# Design review: a nanobody against a Cerasibacillus DUF1871 protein

The starting design is a 118-residue nanobody (VHH) that meets its target, a DUF1871 domain-containing protein from Cerasibacillus, with all three CDR loops and part of its framework. Nothing here is measured: every structure and outcome is a prediction.

Target sequence: MINKIATDIVKRHIDRWDPFDLLYLGAPDDEYDTEVEMIVKEFSRIQNENDLAEIIQDTFNKMFGTEQFTNEKCQPIALLIWQDILKAKK

Starting design: EVQLQESGGGLVQAGGSLRLSCAASGSISSINLMGWYRQAPGKQREVVAVIRNDGRAYYVDSVKGRFTISRDNAKNTVYLQMNSLKPEDTAVYYCNVAPIRGSGDGEWGKGTLVTVSS

Predicted starting complex, target first:
């Protein structure tokens, strides 16, 4: 139950974020689902939006073979996700 | 750091074809995502096509069915085959390791000019 709620929240935000325009270019709607799953697997270790930003950064850098993602660049999307996670816990 | 050089542009009649190449100074095999972008006179640079390391490719709607992006990791080269060219395809074409949307400030080469006459 909690993993499904977290997955839905993370997926909604990651898909809307679409950092490489893949969904804009017509990729299937499951394009980022692997990255979403990797992020959600780490949720037990996340205590704040900064922890989440680090996990997003590490996940996307690893999966796309890049170093372009930084904590600073991931902070805005991490904050949006974390706020929704906190709301769902209430 | 991989350096990229575009080539293959030129003047072509509408309905014609061109093949663009993007030569890399080093191995591209670990670079998951690469793309072609274009900038028409007086317009902002736009994404044209993106290709993953496993060969999956995606295209802006205006070029689907006409353009094909491909990569040859052994030759460290990315290609854009452009068929059924239209005057609207006239632009300077650039390749890049796919920058994050909205960053805007990545390094861009000189590009290669494609001019499609009616």
């Amino acid at each position: 139950m909690i993993n499904k709620i977290a997955t839905d929240i993370v997926k909604r935000h990651i898909d809307r974020w679409d950092p490489f325009d893949l969904l804009y270019l017509g990729a299937p709607d499951d394009e980022y689902d692997t990255e979403v799953e990797m992020i959600v697997k780490e949720f037990s270790r996340i205590q704040n939006e900064n922890d989440l930003a680090e996990i997003i950064q590490d996940t996307f850098n690893k999966m796309f073979g890049t170093e372009q993602f930084t904590n600073e660049k991931c902070q805005p999307i991490a904050l949006l996700i974390w706020q929704d996670i906190l709301k769902a816990k209430k | 750091e991989v350096q990229l050089q575009e080539s293959g542009g030129g003047l072509v009649q509408a309905g014609g074809s061109l093949r663009l190449s993007c030569a890399a100074s080093g191995s591209i095999s670990s670079i998951n995502l690469m793309g072609w972008y274009r900038q028409a006179p007086g317009k902002q640079r736009e994404v044209v096509a993106v290709i993953r390391n496993d060969g999956r490719a995606y295209y802006v709607d205006s070029v689907k069915g006409r353009f094909t992006i491909s990569r040859d990791n052994a030759k460290n080269t990315v290609y854009l085959q452009m068929n059924s060219l239209k005057p609207e395809d006239t632009a300077v074409y650039y390749c890049n390791v796919a920058p994050i949307r909205g960053s805007g400030d990545g390094e861009w080469g000189k590009g290669t000019l494609v001019t499609v006459s009616s």

Numbering is sequential along each chain, with no antibody scheme applied, and all substitutions are in the binder.

In CDR1, N32 hydrogen-bonds to the backbone of target M63 and rests on target F64, while L33 sits against target F20, L22 and F64. Framework V47 lies on target Y24 and L25. In CDR2, V50 meets target L22 and L25, R52 forms a salt bridge with target E31 and touches target F64, and Y58 covers target L25, A27 and E31, hydrogen-bonding to the last.

In CDR3, A98 and I100 make backbone hydrogen bonds to target Q68, with I100 also leaning on target F69. The binder's R101 hydrogen-bonds to the target backbone at W17, D18 and P19 and forms a salt bridge with target D21.

## 1. S30T+V50I+Y59G

After S30T+V50I+Y59G, the binder is predicted to bind tighter than the starting design. I50 keeps valine's contacts with target L22 and L25, and its extra carbon plausibly fills this hydrophobic patch better. Position 30 loses a faint contact with target G65, position 59 only grazes target L25 before and after, and binder I100 gains contact with target F20. No substitution can be credited alone here, and all three are carried forward.

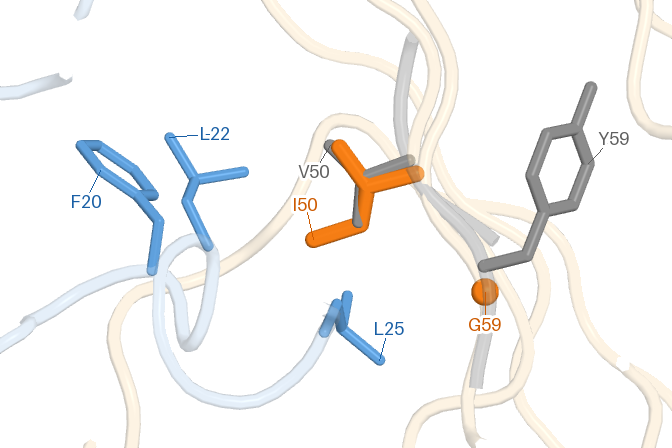
V50I and Y59G with target F20, L22 and L25; in close-ups, old side chains are gray, new ones orange and target residues blue. Each close-up shows one of several predicted models, with close polar atoms joined by dashes; a bond that most other predictions lack is treated as absent in the text.

## 2. P99Q+R101M

Benchmarked against the best design so far, the P99Q+R101M variant ranks higher for predicted binding. M101 gives up arginine's salt bridge with target D21 and its hydrogen bonds to target W17 and D18. It instead lies against target W17 and P19, keeping the backbone bond to the latter. Q99, like proline, only brushes target P19, F20 and Q68. Nearby, binder A98 gains contact with target F20, and binder D105 forms a salt bridge with target K73. Both substitutions are carried forward.

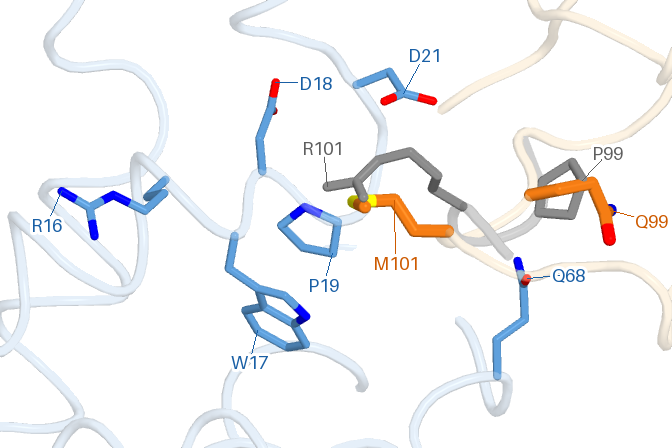
R101M and P99Q with target R16, W17, D18, P19, D21 and Q68.

## 3. Y58K+G59E+A98V

For the Y58K+G59E+A98V variant, the computed verdict is a severely impaired binder. Beforehand, Y58 covers target L25, A27 and P28, G59 has a backbone hydrogen bond with target L25, and A98 touches target F20 and bonds to target Q68. The variant cannot be placed reliably, so its contacts are unknown. Charges beside a largely nonpolar surface are one possible cause. None of the substitutions is kept.

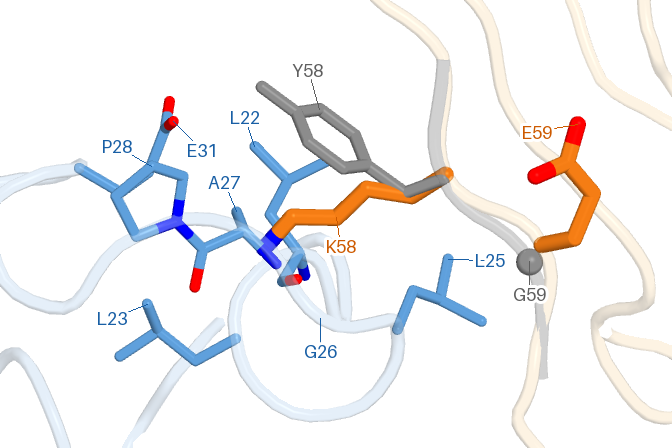
Y58K and G59E, laid onto the earlier design's pose, with target residues including L25, A27, P28 and E31.

## 4. M101R

For this binder, M101R is predicted to help binding. Arginine trades methionine's nonpolar contacts with target W17 and P19 for hydrogen bonds to the target's W17 and D18 backbone and a salt bridge with its D21. Backbone carbonyls beside an acidic side chain suit a positively charged hydrogen-bond donor.

R101 is carried forward. The design now differs from variant 1 only by P99Q, which points to glutamine as the source of the gain in variant 2. Its slight contacts do not explain that gain, though removing proline may let CDR3 settle better.

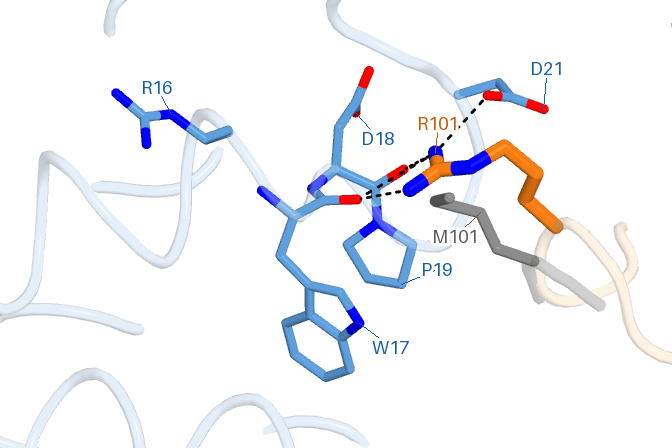
M101R with target R16, W17, D18, P19 and D21.

## 5. S29G+A98N

In the S29G+A98N variant, the modelled interaction with the target is greatly weakened. Position 29 has no lasting contact in either form. N98 keeps the backbone bond to target Q68 but loses alanine's contact with target F20. Binder I100 gains target P19 but loses its own bond to target Q68, and binder L33 comes off target L22. A larger, polar residue at 98 may unsettle its neighbours. Neither substitution is kept.

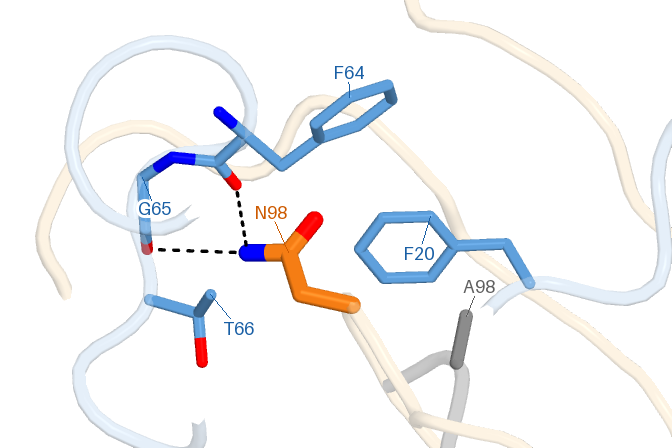
A98N with target F20, F64, G65 and T66.

## 6. I50F+Q99H+R101K

The predicted binding verdict on I50F+Q99H+R101K is much worse. No dependable placement emerges, so the fate of the old contacts is unknown. Phenylalanine may be too bulky where I50 meets target L22 and L25, and lysine may not reproduce arginine's spread of bonds to target W17, D18 and D21. Neither idea can be separated from the change at the lightly engaged Q99. The variant is set aside.

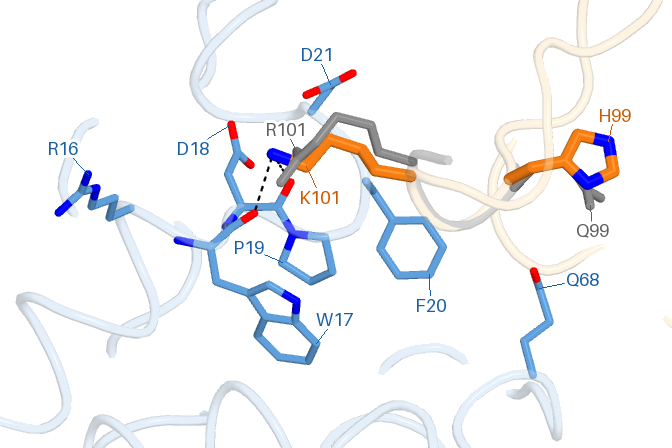
R101K and Q99H with target residues R16 through D21 and Q68.

## 7. A98N

After A98N alone, the binder is expected to bind far more loosely. Asparagine keeps the backbone bond to target Q68 and adds a hydrogen bond to the backbone of target G65. As in variant 5, however, it loses target F20, and binder L33 loses target L22. The new bond apparently cannot repay the disturbed hydrophobic packing, and S29G is not needed for a large drop. A98 stays.

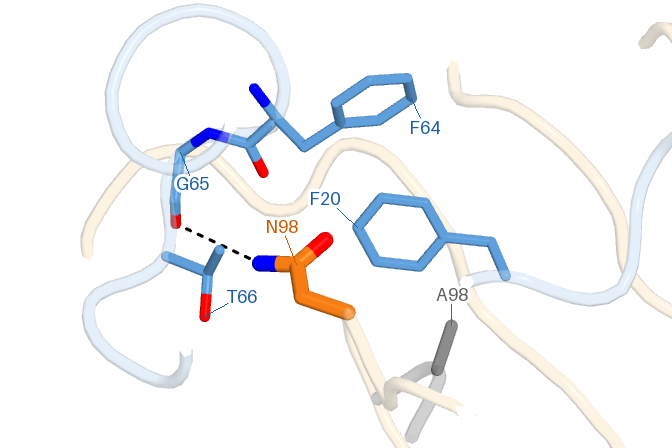
A98N with target F20, F64, G65 and T66.

## 8. I31R

Against the best design so far, the I31R variant ranks lower for predicted binding. I31 has no steady partner on the target, and arginine only skims target G65. The contacts do not explain the decline, although isoleucine could help shape CDR1 next to the binder's N32 and L33. I31 stays.

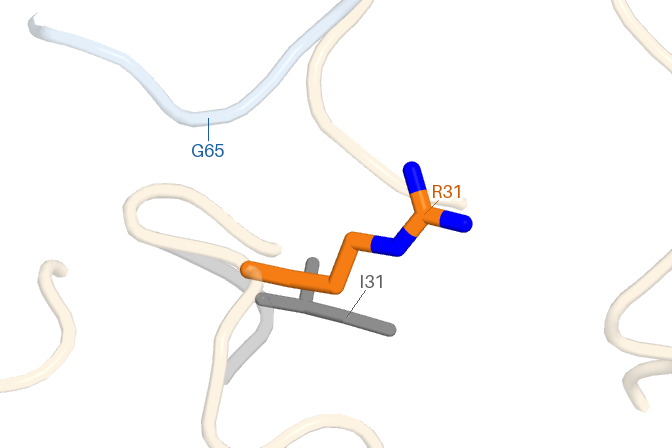
I31R with target G65.

## 9. T30S+L33F

The computed verdict on the T30S+L33F variant is a strongly impaired binder. Position 30 has no persistent target contact with either side chain. Where L33 reaches target F20, L22 and F64, phenylalanine reaches only the last two. Binder V47 also loses its contacts with target D21 and Y24, suggesting that the rigid ring affects seating beyond its own site. Neither substitution is kept.

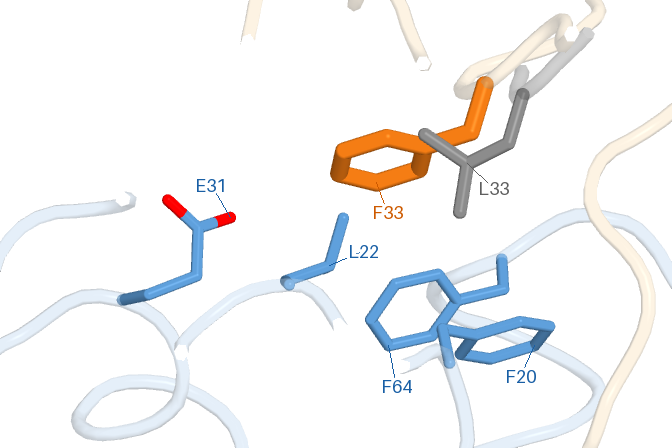
L33F with target F20, L22, E31 and F64.

## 10. L33F+I50V

For this binder, L33F+I50V is predicted to hinder binding severely. F33 again loses target F20, and shortening I50 to valine drops target L22, leaving only target L25. Both changes thin the coverage of the same hydrophobic patch. Binder V47 also leaves target D21, and the salt bridge from binder D105 to target K73 disappears. The best design so far is unchanged.

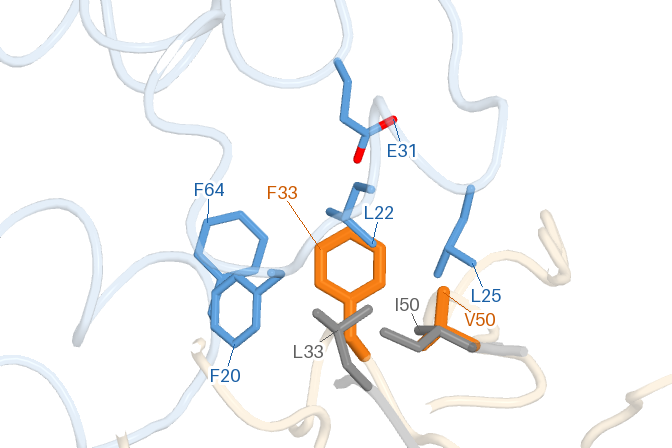
L33F and I50V with target F20, L22, L25, E31 and F64.

## 11. L33F

In the L33F variant, the predicted interaction is greatly weakened. This substitution is therefore enough for a drop like those of the previous two variants. The ring retains target L22 and F64 but loses target F20, and binder V47 loses target Y24. A hydrogen bond gained between binder Y58 and target E31 does not compensate. Both side chains are hydrophobic, so leucine's smaller, branched shape is probably what matters. L33 stays.

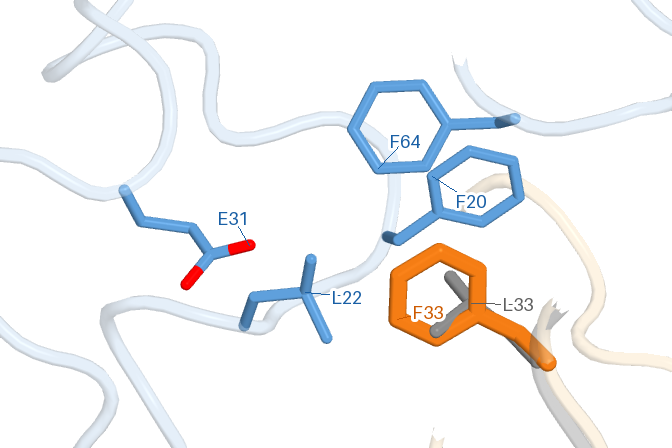
L33F with target F20, L22, E31 and F64.

## 12. N32S+L33E+G59R

For N32S+L33E+G59R, the modelled binding verdict is far worse. S32 still touches target F64 but lacks asparagine's hydrogen bond to the target M63 backbone. E33 loses target F20 and L22 and leaves a charge against target F64, which is probably costly. R59 only grazes target L25, where glycine has a backbone bond, and binder D105 parts from target K73. The blame cannot be divided, and nothing is kept.

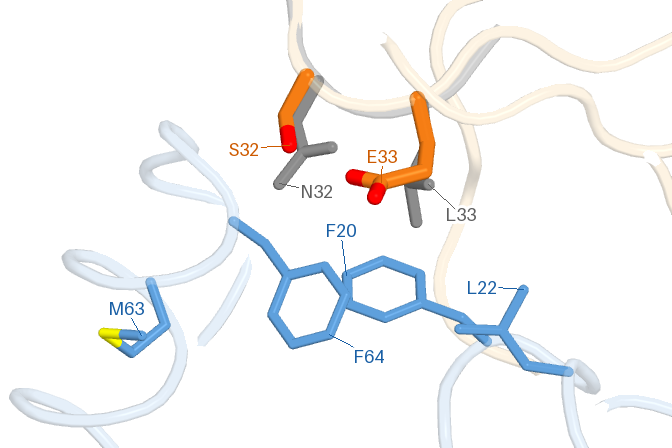
L33E and N32S with target F20, L22, M63 and F64.

## 13. N32H+L33Y

After N32H+L33Y, the binder is predicted to bind much more loosely. H32 preserves asparagine's contacts and adds packing against target M63. Y33 keeps target L22 and F64 and hydrogen-bonds to target E31, but loses target F20. Binder V47 leaves target Y24, and binder D105 leaves target K73. The resemblance to L33F makes the aromatic ring at 33 the likelier cause, though histidine is not tested alone. Neither is kept.

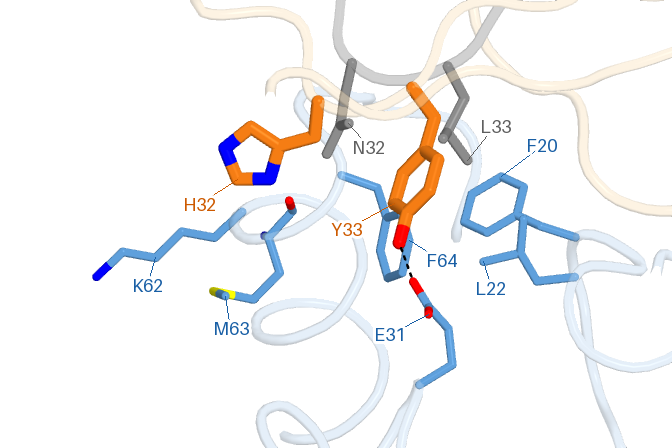
L33Y and N32H with target F20, L22, E31, K62, M63 and F64.

## 14. I50V

Benchmarked against the best design so far, the I50V variant ranks far lower for predicted binding. Isoleucine spans target L22 and L25, whereas valine here reaches only the latter. Valine does touch both in the starting design, so the difference may lie in how snugly the space is filled. This reversal supports a contribution from V50I in variant 1. I50 stays.

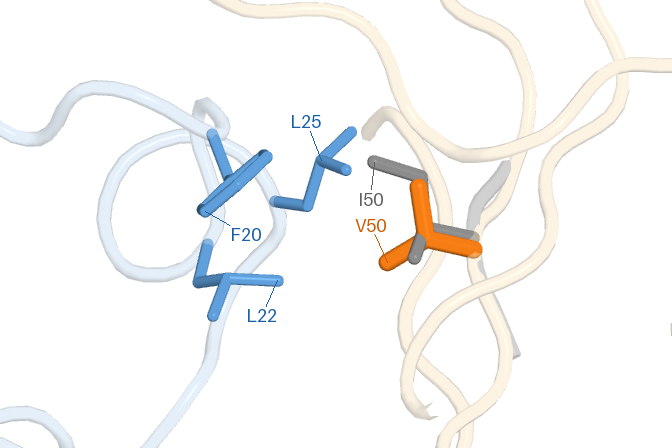
I50V with target F20, L22 and L25.

## 15. N32S+L33R

For the N32S+L33R variant, the predicted verdict is a badly impaired binder. Its position on the target is too uncertain to assign contacts. Arginine puts a long, charged side chain where leucine nestles among target F20, L22 and F64, and serine may be too short for asparagine's bond to target M63. Either could contribute, and neither is kept.

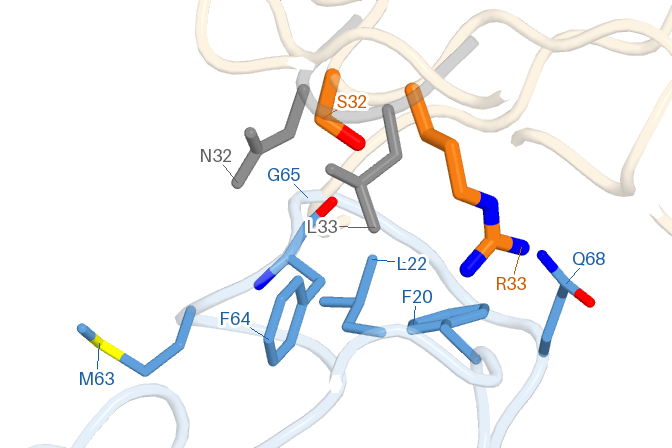
L33R and N32S, laid onto the earlier design's pose, with target F20, L22, M63, F64, G65 and Q68.

## 16. Y58N

For this binder, Y58N is expected to hinder binding greatly. Tyrosine lies along target L25, G26, A27 and P28. Asparagine keeps only the last and hydrogen-bonds to target D30 and E31 as the whole binder shifts.

In the new position, binder V47 gains target A27 and a backbone bond with target L25, and binder I50 meets target E31. CDR1, however, loses the N32 bond to target M63 and the L33 contacts with target F20 and L22. The broad tyrosine ring seems to help hold the binder in register. Y58 stays.

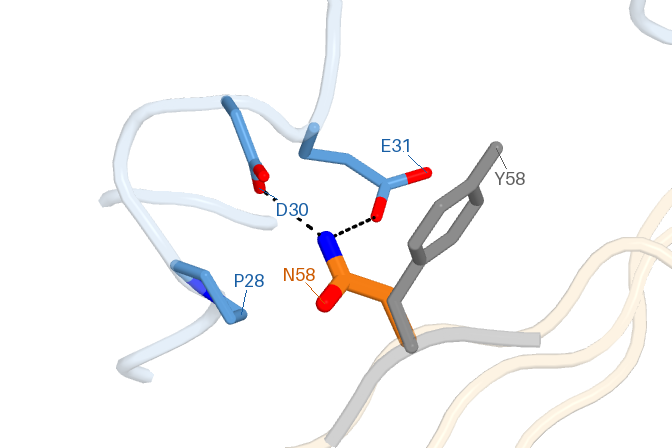
Y58N, with the old binder laid onto the new pose, beside target P28, D30 and E31.

## 17. I50V+I100F+R101G

In the I50V+I100F+R101G variant, the computed interaction is much weaker. F100 keeps target Q68 and F69 and reaches target W17, P19 and K73, but loses target F20. G101 retains only the backbone bond with target P19, giving up all of arginine's side-chain interactions. V50 still touches target L22 and L25. Since I50V alone is very costly and losing arginine probably adds to that, the effect of I100F remains open. Nothing is kept.

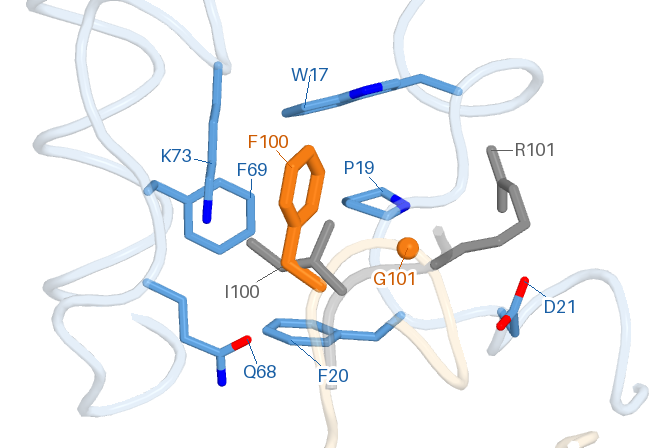
I100F and R101G with target W17, P19, F20, D21, Q68, F69 and K73.

## 18. Y58M+I100V+S103N

The predicted binding verdict on Y58M+I100V+S103N is worse. M58 keeps target L25 and A27 and adds target L22, but loses target G26 and P28. V100 keeps isoleucine's partners, and N103 swaps a faint touch on target K73 for a hydrogen bond to target Q68. Binder R101 loses its packing against target D21, and binder D105 its salt bridge with target K73. The drop is milder than with Y58N, hinting that position 58 tolerates a nonpolar replacement better, though no substitution is isolated. None is kept.

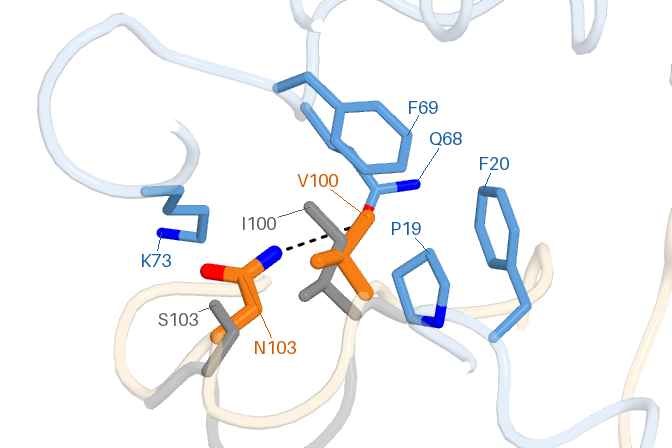
I100V and S103N with target P19, F20, Q68, F69 and K73.

## The resulting design and what the target wants

The best design overall is variant 4, which carries S30T+V50I+Y59G+P99Q and ranks far above the starting design for predicted binding. Its interface is modelled with confidence.

Final design: EVQLQESGGGLVQAGGSLRLSCAASGSISTINLMGWYRQAPGKQREVVAIIRNDGRAYGVDSVKGRFTISRDNAKNTVYLQMNSLKPEDTAVYYCNVAQIRGSGDGEWGKGTLVTVSS

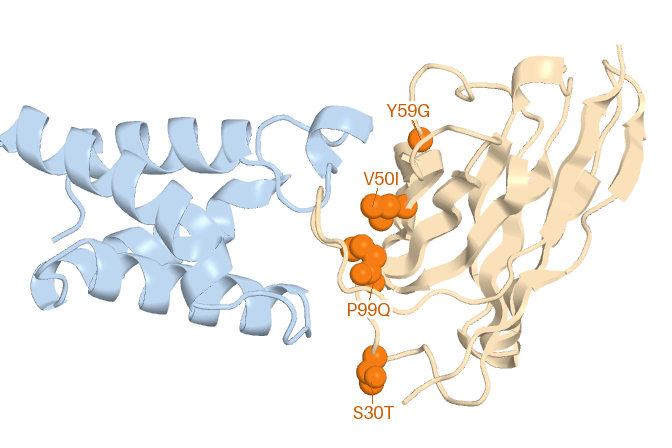
The whole final complex, with the target pale blue, the binder pale orange and side chains that differ from the start as orange spheres.

The predictions favor closely fitted aliphatic side chains on the hydrophobic patch formed by target F20, L22, L25 and F64: leucine at binder position 33, isoleucine at 50 and a small alanine at 98. Around them, binder Y58 lays its ring along target L25 through P28, binder I100 covers target F20, Q68 and F69, and framework V47 and V60 rest on target Y24.

Polar contacts border this patch. Arginine is favored over methionine at binder position 101, where it engages target D21 and the nearby backbone. The best design also pairs binder N32 with the target M63 backbone, binder G59 with the target L25 backbone, binder R52 with target E31 and binder D105 with target K73, though none of these is tested alone. Glutamine is favored over proline at binder position 99, and isoleucine over arginine at 31, despite little direct contact.

The predictions argue against aromatic residues at binder position 33, and probably charged ones too, as well as valine at 50 and asparagine at 58 or 98. Several variants gain a hydrogen bond while losing nonpolar contact and rank lower, so the models favor preserving the hydrophobic fit before adding polar contacts.